# Substitutions in a minibinder against a Bacillota phosphoesterase

Target phosphoesterase: MADILVMADSHRHDAHIRRAAELFLEGGFAMAVHLGDLAADARRFRELTGFSPISVAGNCDMLSPAAPPKELTTALFGANFLICHGDRYGVKSSLARLSYRAEELSCGAALFGHTHRAFAGYVGRALLINPGALQDGRYAVLNVEDGRVVPRLLRF

Starting binder, 68 residues: QSKQNRQQLRILEKNYKEVKEAIRYYEKNPDAGQEGSYSGLTRKKILKYLRRNKRALERFIREAKRQA

Predicted complex (target, then binder):
């Protein structure tokens, strides 16, 4: 069983990045995820905590050899995740394409940002989770036990 | 799947290396942590949490290796 801190859309809001770092240090989290906008804020989080978040590039992130990927898949504590910013799947209009992509990749869960709106729910067979914008003080905590994912959508 | 399990292990091992580097940094630099946004977090408290989190990562890495 492990808790994962999920952040997105921090947009250089240093006070909220620092509050997330404090929460992370005190909370006994196994890892953190930063869903882009901006990937540099994941580096700031690492400076404060000693942990590099799993990081993806958002639509506001500049492409470079040092930039994180736009998406990735990984297993975390028995659950398979699609991790992305969401912009390439048109998540401001519909979650259907993201859900379809998660199912295509055999990921029971997908993490996305971009909309600045917190969301957690099944779309098709995939559990889609958006923490909301860290710049607005929103974040998510995922409890993962034996491949079961339980999201909590939170704010400061 | 085996590829995703290896990626999980690489992520955990990278974080383990980085936590060790952060511990060394705070141990060697008395001015570290001076940005007072941490609501009472001092260099001593940050080191305490980093050391706890290093031990937690060791447990998670052992578990991930057993599954690999």
């Amino acid at each position: 069983m492990a808790d994962i801190l999920v952040m997105a859309d921090s947009h250089r809001h240093d006070a909220h990045i620092r509050r997330a770092a404090e929460l992370f240090l005190e909370g006994g989290f196994a890892m953190a995820v930063h869903l882009g906008d901006l990937a540099a804020d994941a580096r700031r989080f690492r400076e404060l905590t000693g942990f590099s978040p799993i990081s993806v590039a958002g639509n506001c992130d500049m492409l470079s050899p040092a930039a994180p990927p736009k998406e990735l898949t990984t297993a975390l504590f028995g659950a398979n995740f699609l991790i992305c910013h969401g912009d390439r799947y048109g998540v401001k209009s519909s979650l259907a394409r993201l859900s379809y992509r998660a199912e295509e990749l055999s990921c029971g869960a997908a993490l996305f940002g971009h909309t600045h709106r917190a969301f957690a729910g099944y779309v098709g067979r995939a559990l889609l989770i958006n923490p909301g914008a860290l710049q607005d003080g929103r974040y998510a905590v995922l409890n993962v036990e034996d491949g079961r994912v339980v999201p909590r959508l939170l704010r400061f | 799947q085996s590829k995703q399990n290896r990626q999980q292990l690489r992520i955990l091992e990278k974080n383990y290396k980085e936590v060790k580097e952060a511990i060394r940094y705070y141990e060697k630099n008395p001015d570290a942590g001076q940005e007072g946004s941490y609501s009472g977090l001092t260099r001593k408290k940050i080191l305490k949490y980093l050391r706890r989190n290093k031990r937690a990562l060791e447990r998670f890495i052992r578990e991930a290796k057993r599954q690999a």

The binder presented two helices and a connecting loop. Its first helix ran across the target's strand residues T73 to L76 and M31, then past F51 and S52 to R46. Its loop and second helix met target E22, L25, E26 and L48, with further contacts at F51 and F77.

Every structure and binding outcome here was computed, and none was measured. Each candidate was built from the incumbent, the best design so far, and compared with it.

## K to T at position 14

Binder K14, in the first helix, only grazed target S52. The predicted effect of threonine on binding was a reduction, and the candidate was dropped. It could not be placed reliably on the target. So faint a contact explains little, though β-branched threonine may have weakened the helix.

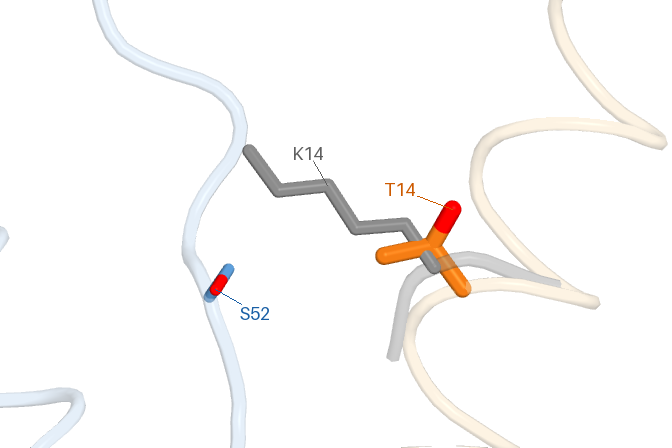
K to T at position 14 near target S52, with the old side chain gray, the new one orange and target residues blue. Each close-up shows one of several predicted models, with close polar atoms joined by dashes; the text counts only contacts that most of the models share.

## I to T at position 11, Y to V at position 38

Binder I11 rested against target I54, and loop residue Y38 against target L48. In silico, affinity declined relative to the incumbent. No dependable binding arrangement emerged. Both substitutions removed nonpolar surface, and either could have been responsible.

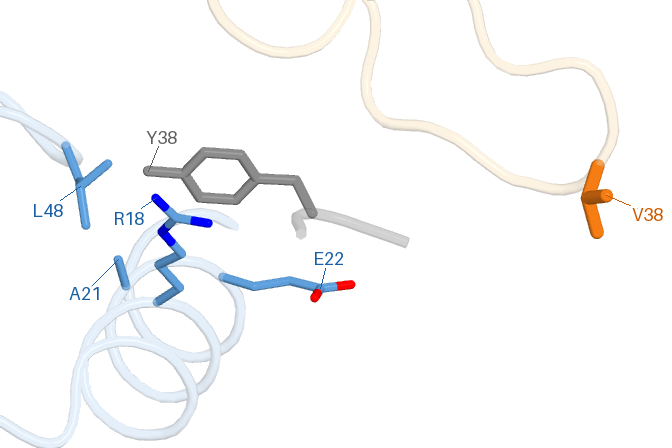
Y to V at position 38, overlaid on the earlier design's pose, with target R18, A21, E22 and L48.

## E to V at position 18, S to N at position 37

Binder E18 formed a salt bridge with target R46 and hydrogen bonds with S52, while binder S37 brushed target R18. Together, the substitutions were predicted to impair binding. The candidate's placement was uncertain. Valine can make none of those polar bonds, a plausible cause, although position 37 may have contributed.

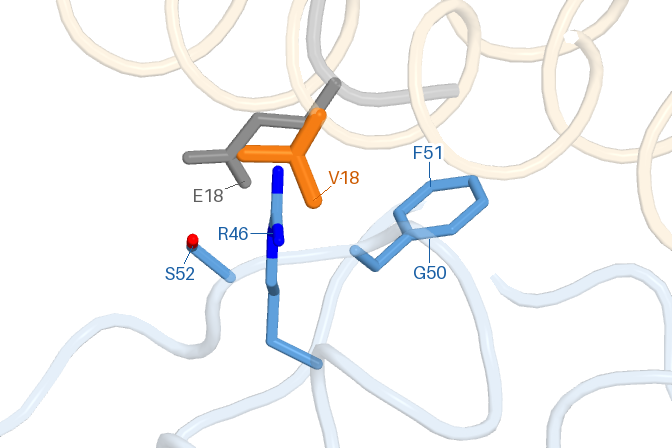
E to V at position 18, overlaid on the earlier design's pose, with target R46, G50, F51 and S52.

## Q to S at position 7, R to D at position 52

Binder Q7 lay against target T74, and R52, in the second helix, hydrogen-bonded to the backbone of target L25 and E26. The computed effect on binding was a reduction. No reliable complex was found. Aspartate cannot donate hydrogen bonds as arginine does and might repel E26, while serine may have been too short to reach T74.

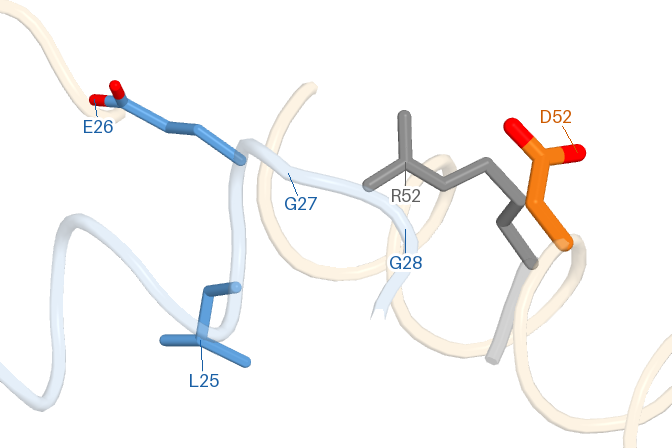
R to D at position 52, with target L25, E26, G27 and G28.

## Y to Q at position 38, L to Y at position 41

In the binder's loop, Y38 touched target L48 and L41 touched target E22. Modelled affinity fell below the incumbent's. With no trustworthy placement to inspect, the lost ring at 38 and the added bulk at 41 both remained possible causes.

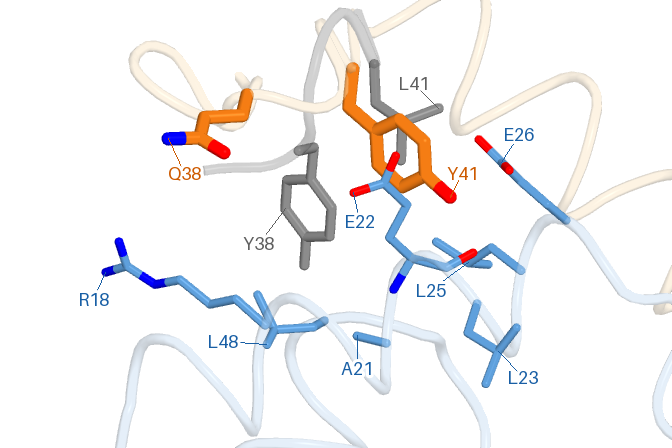
Y to Q at position 38 and L to Y at position 41, overlaid on the earlier design's pose, with target residues including E22, L25 and L48.

## L to V at position 41

Binder L41, which leaned on target E22, was changed alone. Valine was predicted to impair binding, so leucine stayed. The binding arrangement was again uncertain. Because valine is also nonpolar, leucine's length and shape probably mattered.

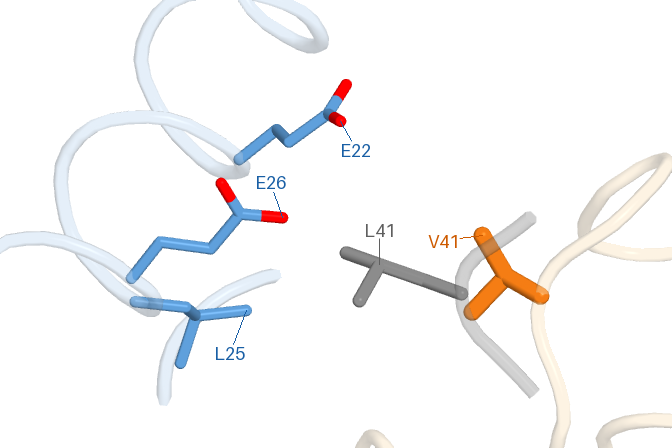
L to V at position 41, overlaid on the earlier design's pose, with target E22, L25 and E26.

## Q to N at position 7

Binder Q7 sat against target T74. The predicted effect of asparagine was an improvement in binding, and this candidate became the incumbent.

N7 hydrogen-bonded to the backbone of target T73, while binder Q4 lost its own bond to T73. Binder I11 gained contact with target M31 and T74. The shorter amide may have let the helix settle closer to the strand.

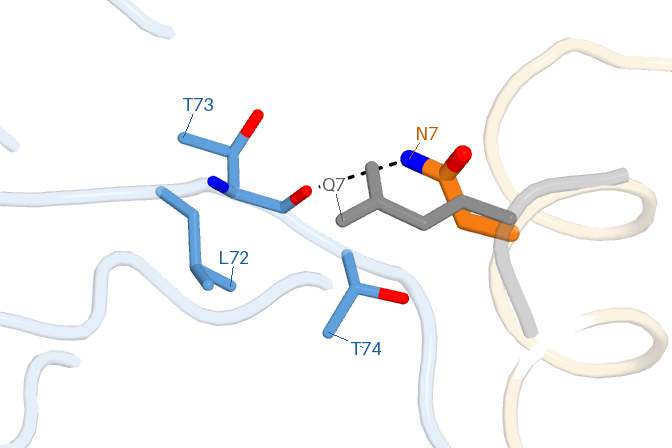
Q to N at position 7, with target L72, T73 and T74.

## A to Y at position 22

Binder A22, in the first helix, made only glancing contact with target G50. In silico, affinity declined with tyrosine, and alanine was retained. The candidate had no convincing position on the target, perhaps because a large ring did not fit beside that loop.

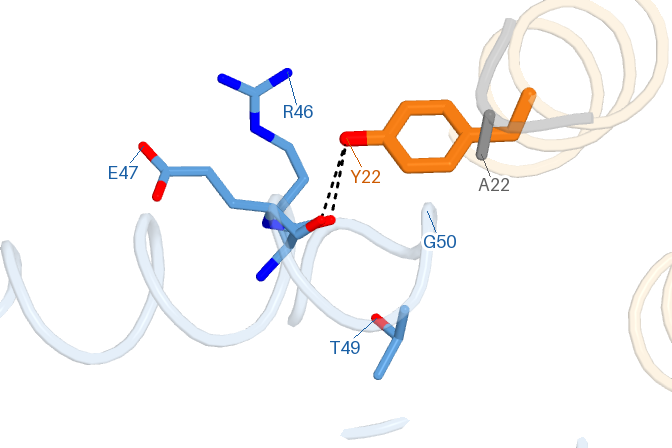
A to Y at position 22, with target R46, E47, T49 and G50.

## L to R at position 12

Binder L12 nestled against target M31. Arginine was predicted to impair binding severely, and the incumbent stood. No reliable placement resulted. Burying a charge against a nonpolar patch is costly, which probably accounted for the loss.

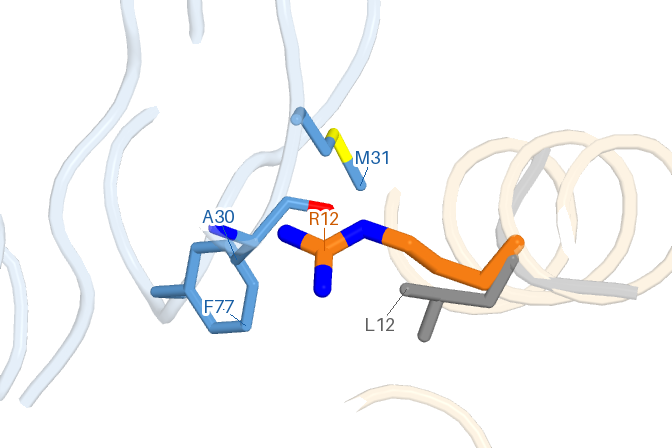
L to R at position 12, overlaid on the earlier design's pose, with target A30, M31 and F77.

## Q to M at position 4

Binder Q4, near the start of the first helix, touched target A75 in the incumbent. The computed effect of methionine on binding was a large improvement, and it was carried forward.

M4 contacted target T73, T74, A75, N80 and C107, and its backbone hydrogen-bonded to T74 and A75. Farther along, binder E18 gained close contact with target S52. The flexible, nonpolar side chain probably filled a recess that a polar amide suited poorly, securing this end of the helix.

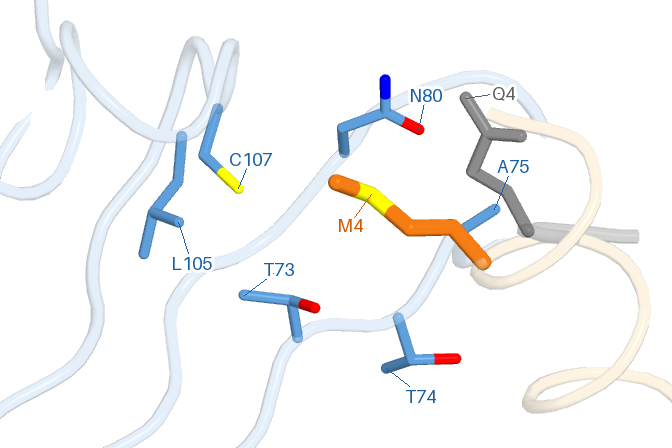
Q to M at position 4, with target T73, T74, A75, N80, L105 and C107.

## I to Q at position 11, Y to F at position 38

Binder I11 contacted target M31, I54 and T74, while Y38 by now only skimmed target E22. Modelled affinity improved over the incumbent, and both substitutions were kept.

Q11 still touched M31 and I54 and added a hydrogen bond to the backbone of target S52. F38 lay against target A21, E22, L25 and L48. Nearby, the backbone of binder G40 bonded to E22, and binder L41 reached L25. Glutamine's polar tip and a ring with no hydroxyl to bury could each have helped, but neither was tested alone.

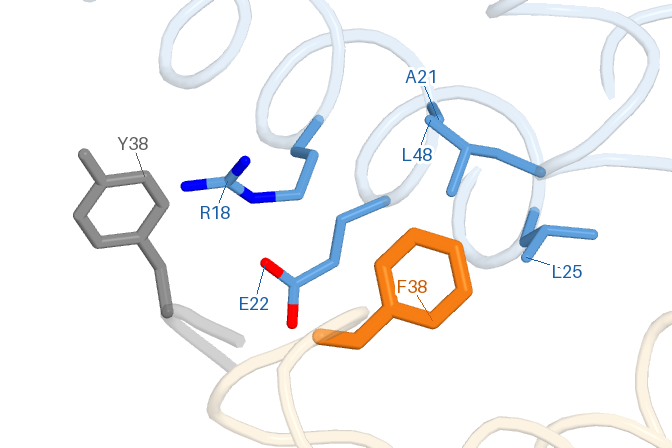
Y to F at position 38, with the old binder overlaid on the new pose, beside target R18, A21, E22, L25 and L48.

## Q to Y at position 8, A to M at position 56

Binder Q8 lay on target A75 and L76, bonded to T74 through its own backbone, and hydrogen-bonded to the backbone of F77. Binder A56, in the second helix, had no lasting target contact. The pair was predicted to leave binding about the same and was not adopted.

Y8 exchanged the F77 hydrogen bond for nonpolar contact, and M56 reached target G28 and A30. Binder V19 lost a backbone bond to target G50, and binder L50 lost contact with target L25. Gains and losses apparently balanced.

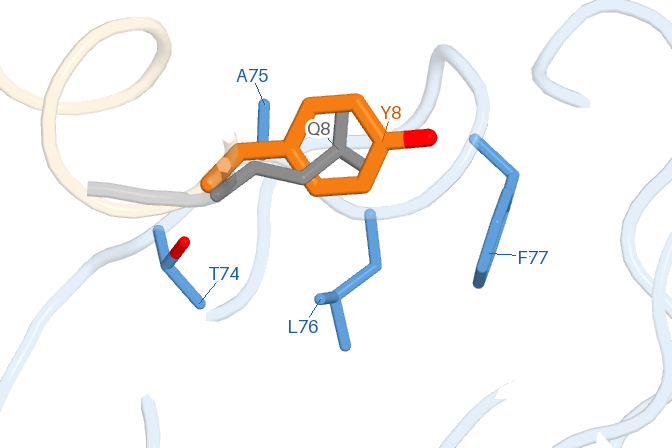
Q to Y at position 8, with target T74, A75, L76 and F77.

## N to E at position 7, L to A at position 50

Binder N7 bonded to the backbone of target T73 and touched T74, while L50, in the second helix, touched target L25. The predicted effect on binding was a large reduction. The complex could not be modelled with confidence. Glutamate lacks asparagine's hydrogen-bond donor and alanine lacks leucine's reach, so either loss may have mattered.

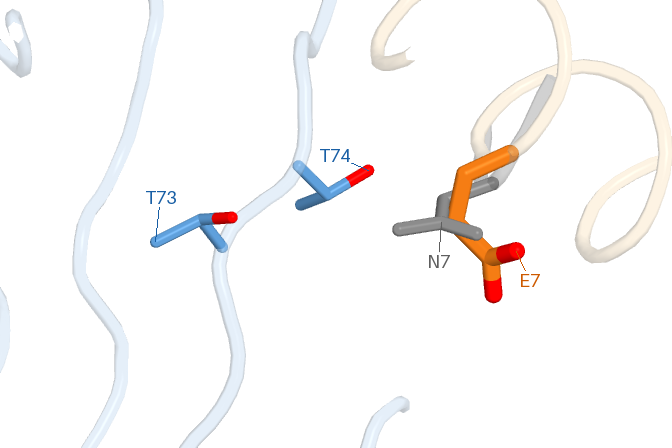
N to E at position 7, with target T73 and T74.

## Y to I at position 49

Binder Y49, in the second helix, covered target L25 and E26. In silico, affinity declined with isoleucine, so tyrosine stayed.

I49 touched only L25. Binder G40 and L41 lost their contacts with target E22, and binder V19 its bond to target G50. The broad ring may have supported the neighboring loop as well as covering the target helix.

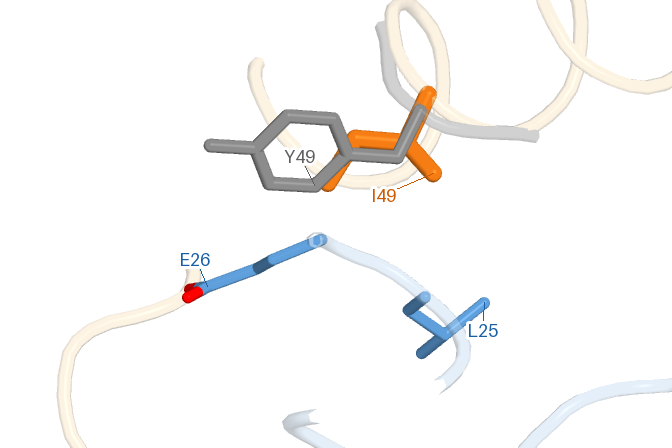
Y to I at position 49, with target L25 and E26.

## Q to Y at position 8

Binder Q8, which spanned target T74 to F77, was now changed by itself. Tyrosine was predicted to impair binding and was discarded.

Y8 again touched F77 without hydrogen-bonding to it. The binder's V19 and L50 contacts were lost as before, along with that between binder L12 and target M31. The ring seemed a poor trade for the amide, and the comparison suggested that M56 had offset its cost earlier.

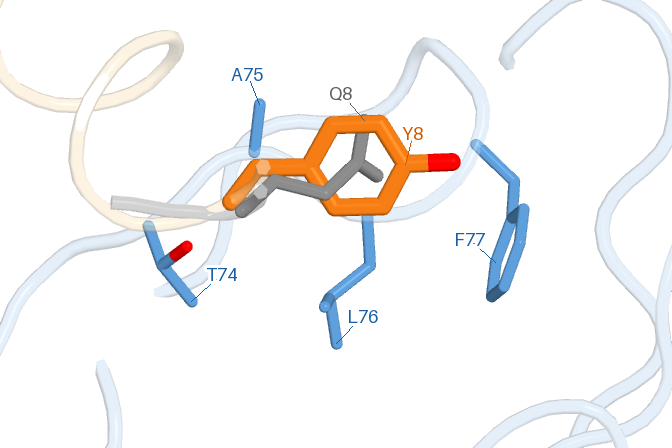
Q to Y at position 8 as a single substitution, with target T74, A75, L76 and F77.

## L to F at position 12, G to L at position 36

Binder L12 rested on target M31, and loop residue G36 scarcely reached target R18. The computed effect on binding was an improvement, giving a new incumbent.

F12 contacted both M31 and target F77, while L36 lay against target E22 and L48. Binder E35 gained a salt bridge with target R44 and contact with L48, and the backbone of binder S37 bonded to E22. Binder V19 lost target G50 and F51, and binder F38 lost target A21. Added nonpolar surface probably outweighed these losses, though the credit could not be divided between the substitutions.

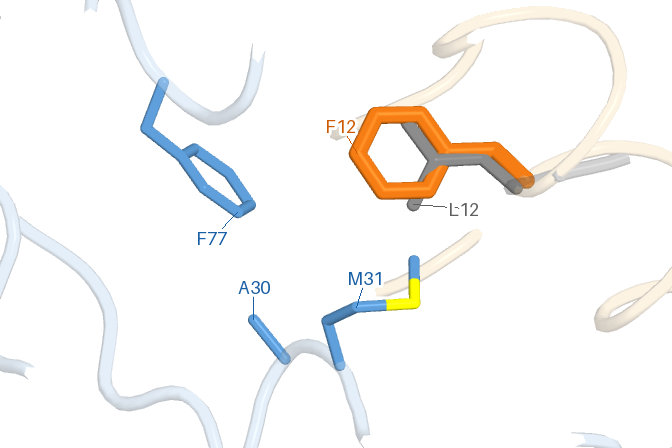
L to F at position 12, with target A30, M31 and F77.

## K to E at position 14, R to H at position 43

Binder K14 grazed target S52, and R43, in the second helix, had no consistent target contact. Modelled affinity was on par with the incumbent, which was retained.

E14 and H43 stayed just as peripheral. Binder V19 regained its bond to target G50, while binder I46 lost contact with target L25. Tolerance of a charge reversal suggested that threonine's earlier cost came from something other than losing lysine's charge.

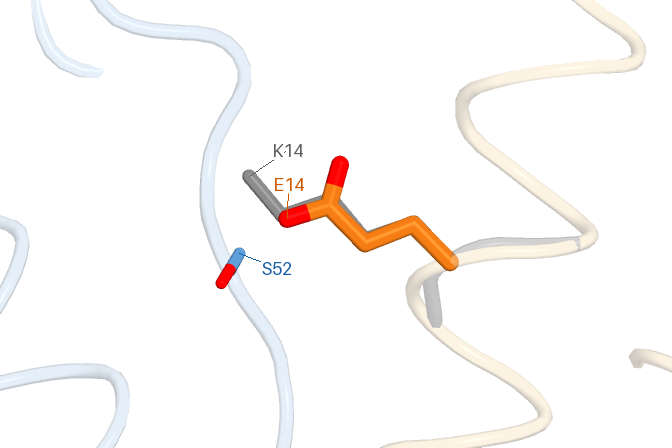
K to E at position 14, with target S52.

## Q to Y at position 8, L to F at position 41

Binder Q8 still spanned target T74 to F77, and L41 touched target E22 and E26. Together, the substitutions were predicted to impair binding severely, and neither was kept.

Y8 retained only A75 and L76, while F41 shifted from E26 to L25. Binder V19 recovered its bond to target G50, but binder M4 lost its backbone bond to A75, N7 its contact with T74, and S37 its bond to E22. Both the helix and the loop appeared to have been unseated.

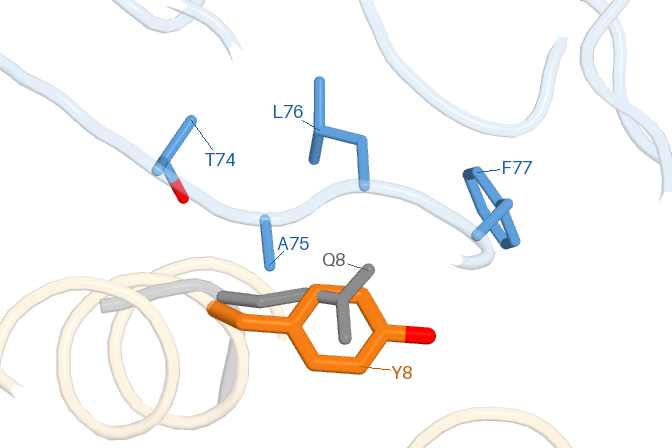
Q to Y at position 8, from the candidate also carrying F41, with target T74, A75, L76 and F77.

## The resulting design

The best design carried M4, N7, Q11, F12, L36 and F38. It was predicted to bind far better than the starting binder, with a confidently modelled interface.

Final sequence: QSKMNRNQLRQFEKNYKEVKEAIRYYEKNPDAGQELSFSGLTRKKILKYLRRNKRALERFIREAKRQA

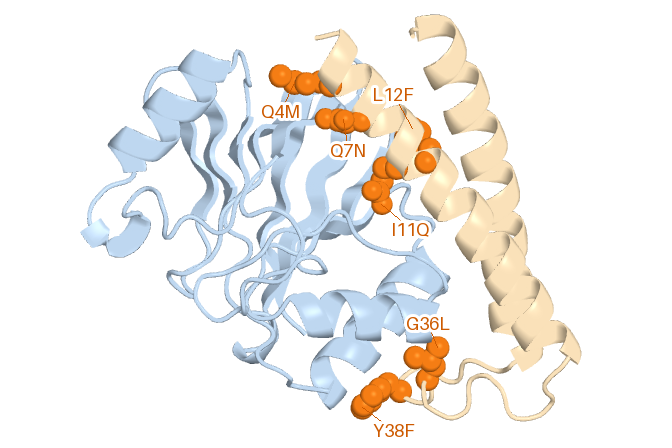
The whole final complex, with the target pale blue, the binder pale orange and side chains that differ from the start as orange spheres.

## What this target wants from a binder

Along the target's strands, the predictions favored a flexible nonpolar side chain at binder position 4, where methionine gave the largest gain from a single substitution. They favored amides at 7, 8 and 11, able to bond to the target backbone, and a large nonpolar residue at 12 against target M31 and F77. Binder N15 and E18 held the target's S52 region, with E18 and E21 pairing with target R46.

Around target E22, L25, E26 and L48, the favored loop had leucine at 36, phenylalanine at 38 and leucine at 41. The second helix supplied a ring at 49, nonpolar contact at 46 and 50, and arginine at 52 to bond to the target backbone. The preferences at 11, 18, 36, 38, 50 and 52, and for phenylalanine at 12, rested on paired substitutions and were less certain.

The predictions argued against arginine at binder position 12, tyrosine at 8 or 22, threonine at 14 and isoleucine at 49. Every candidate that replaced leucine at 41 also fared worse. Added bulk was favored only in places, apparently where it met nonpolar target surface without displacing a backbone hydrogen bond made by the old side chain.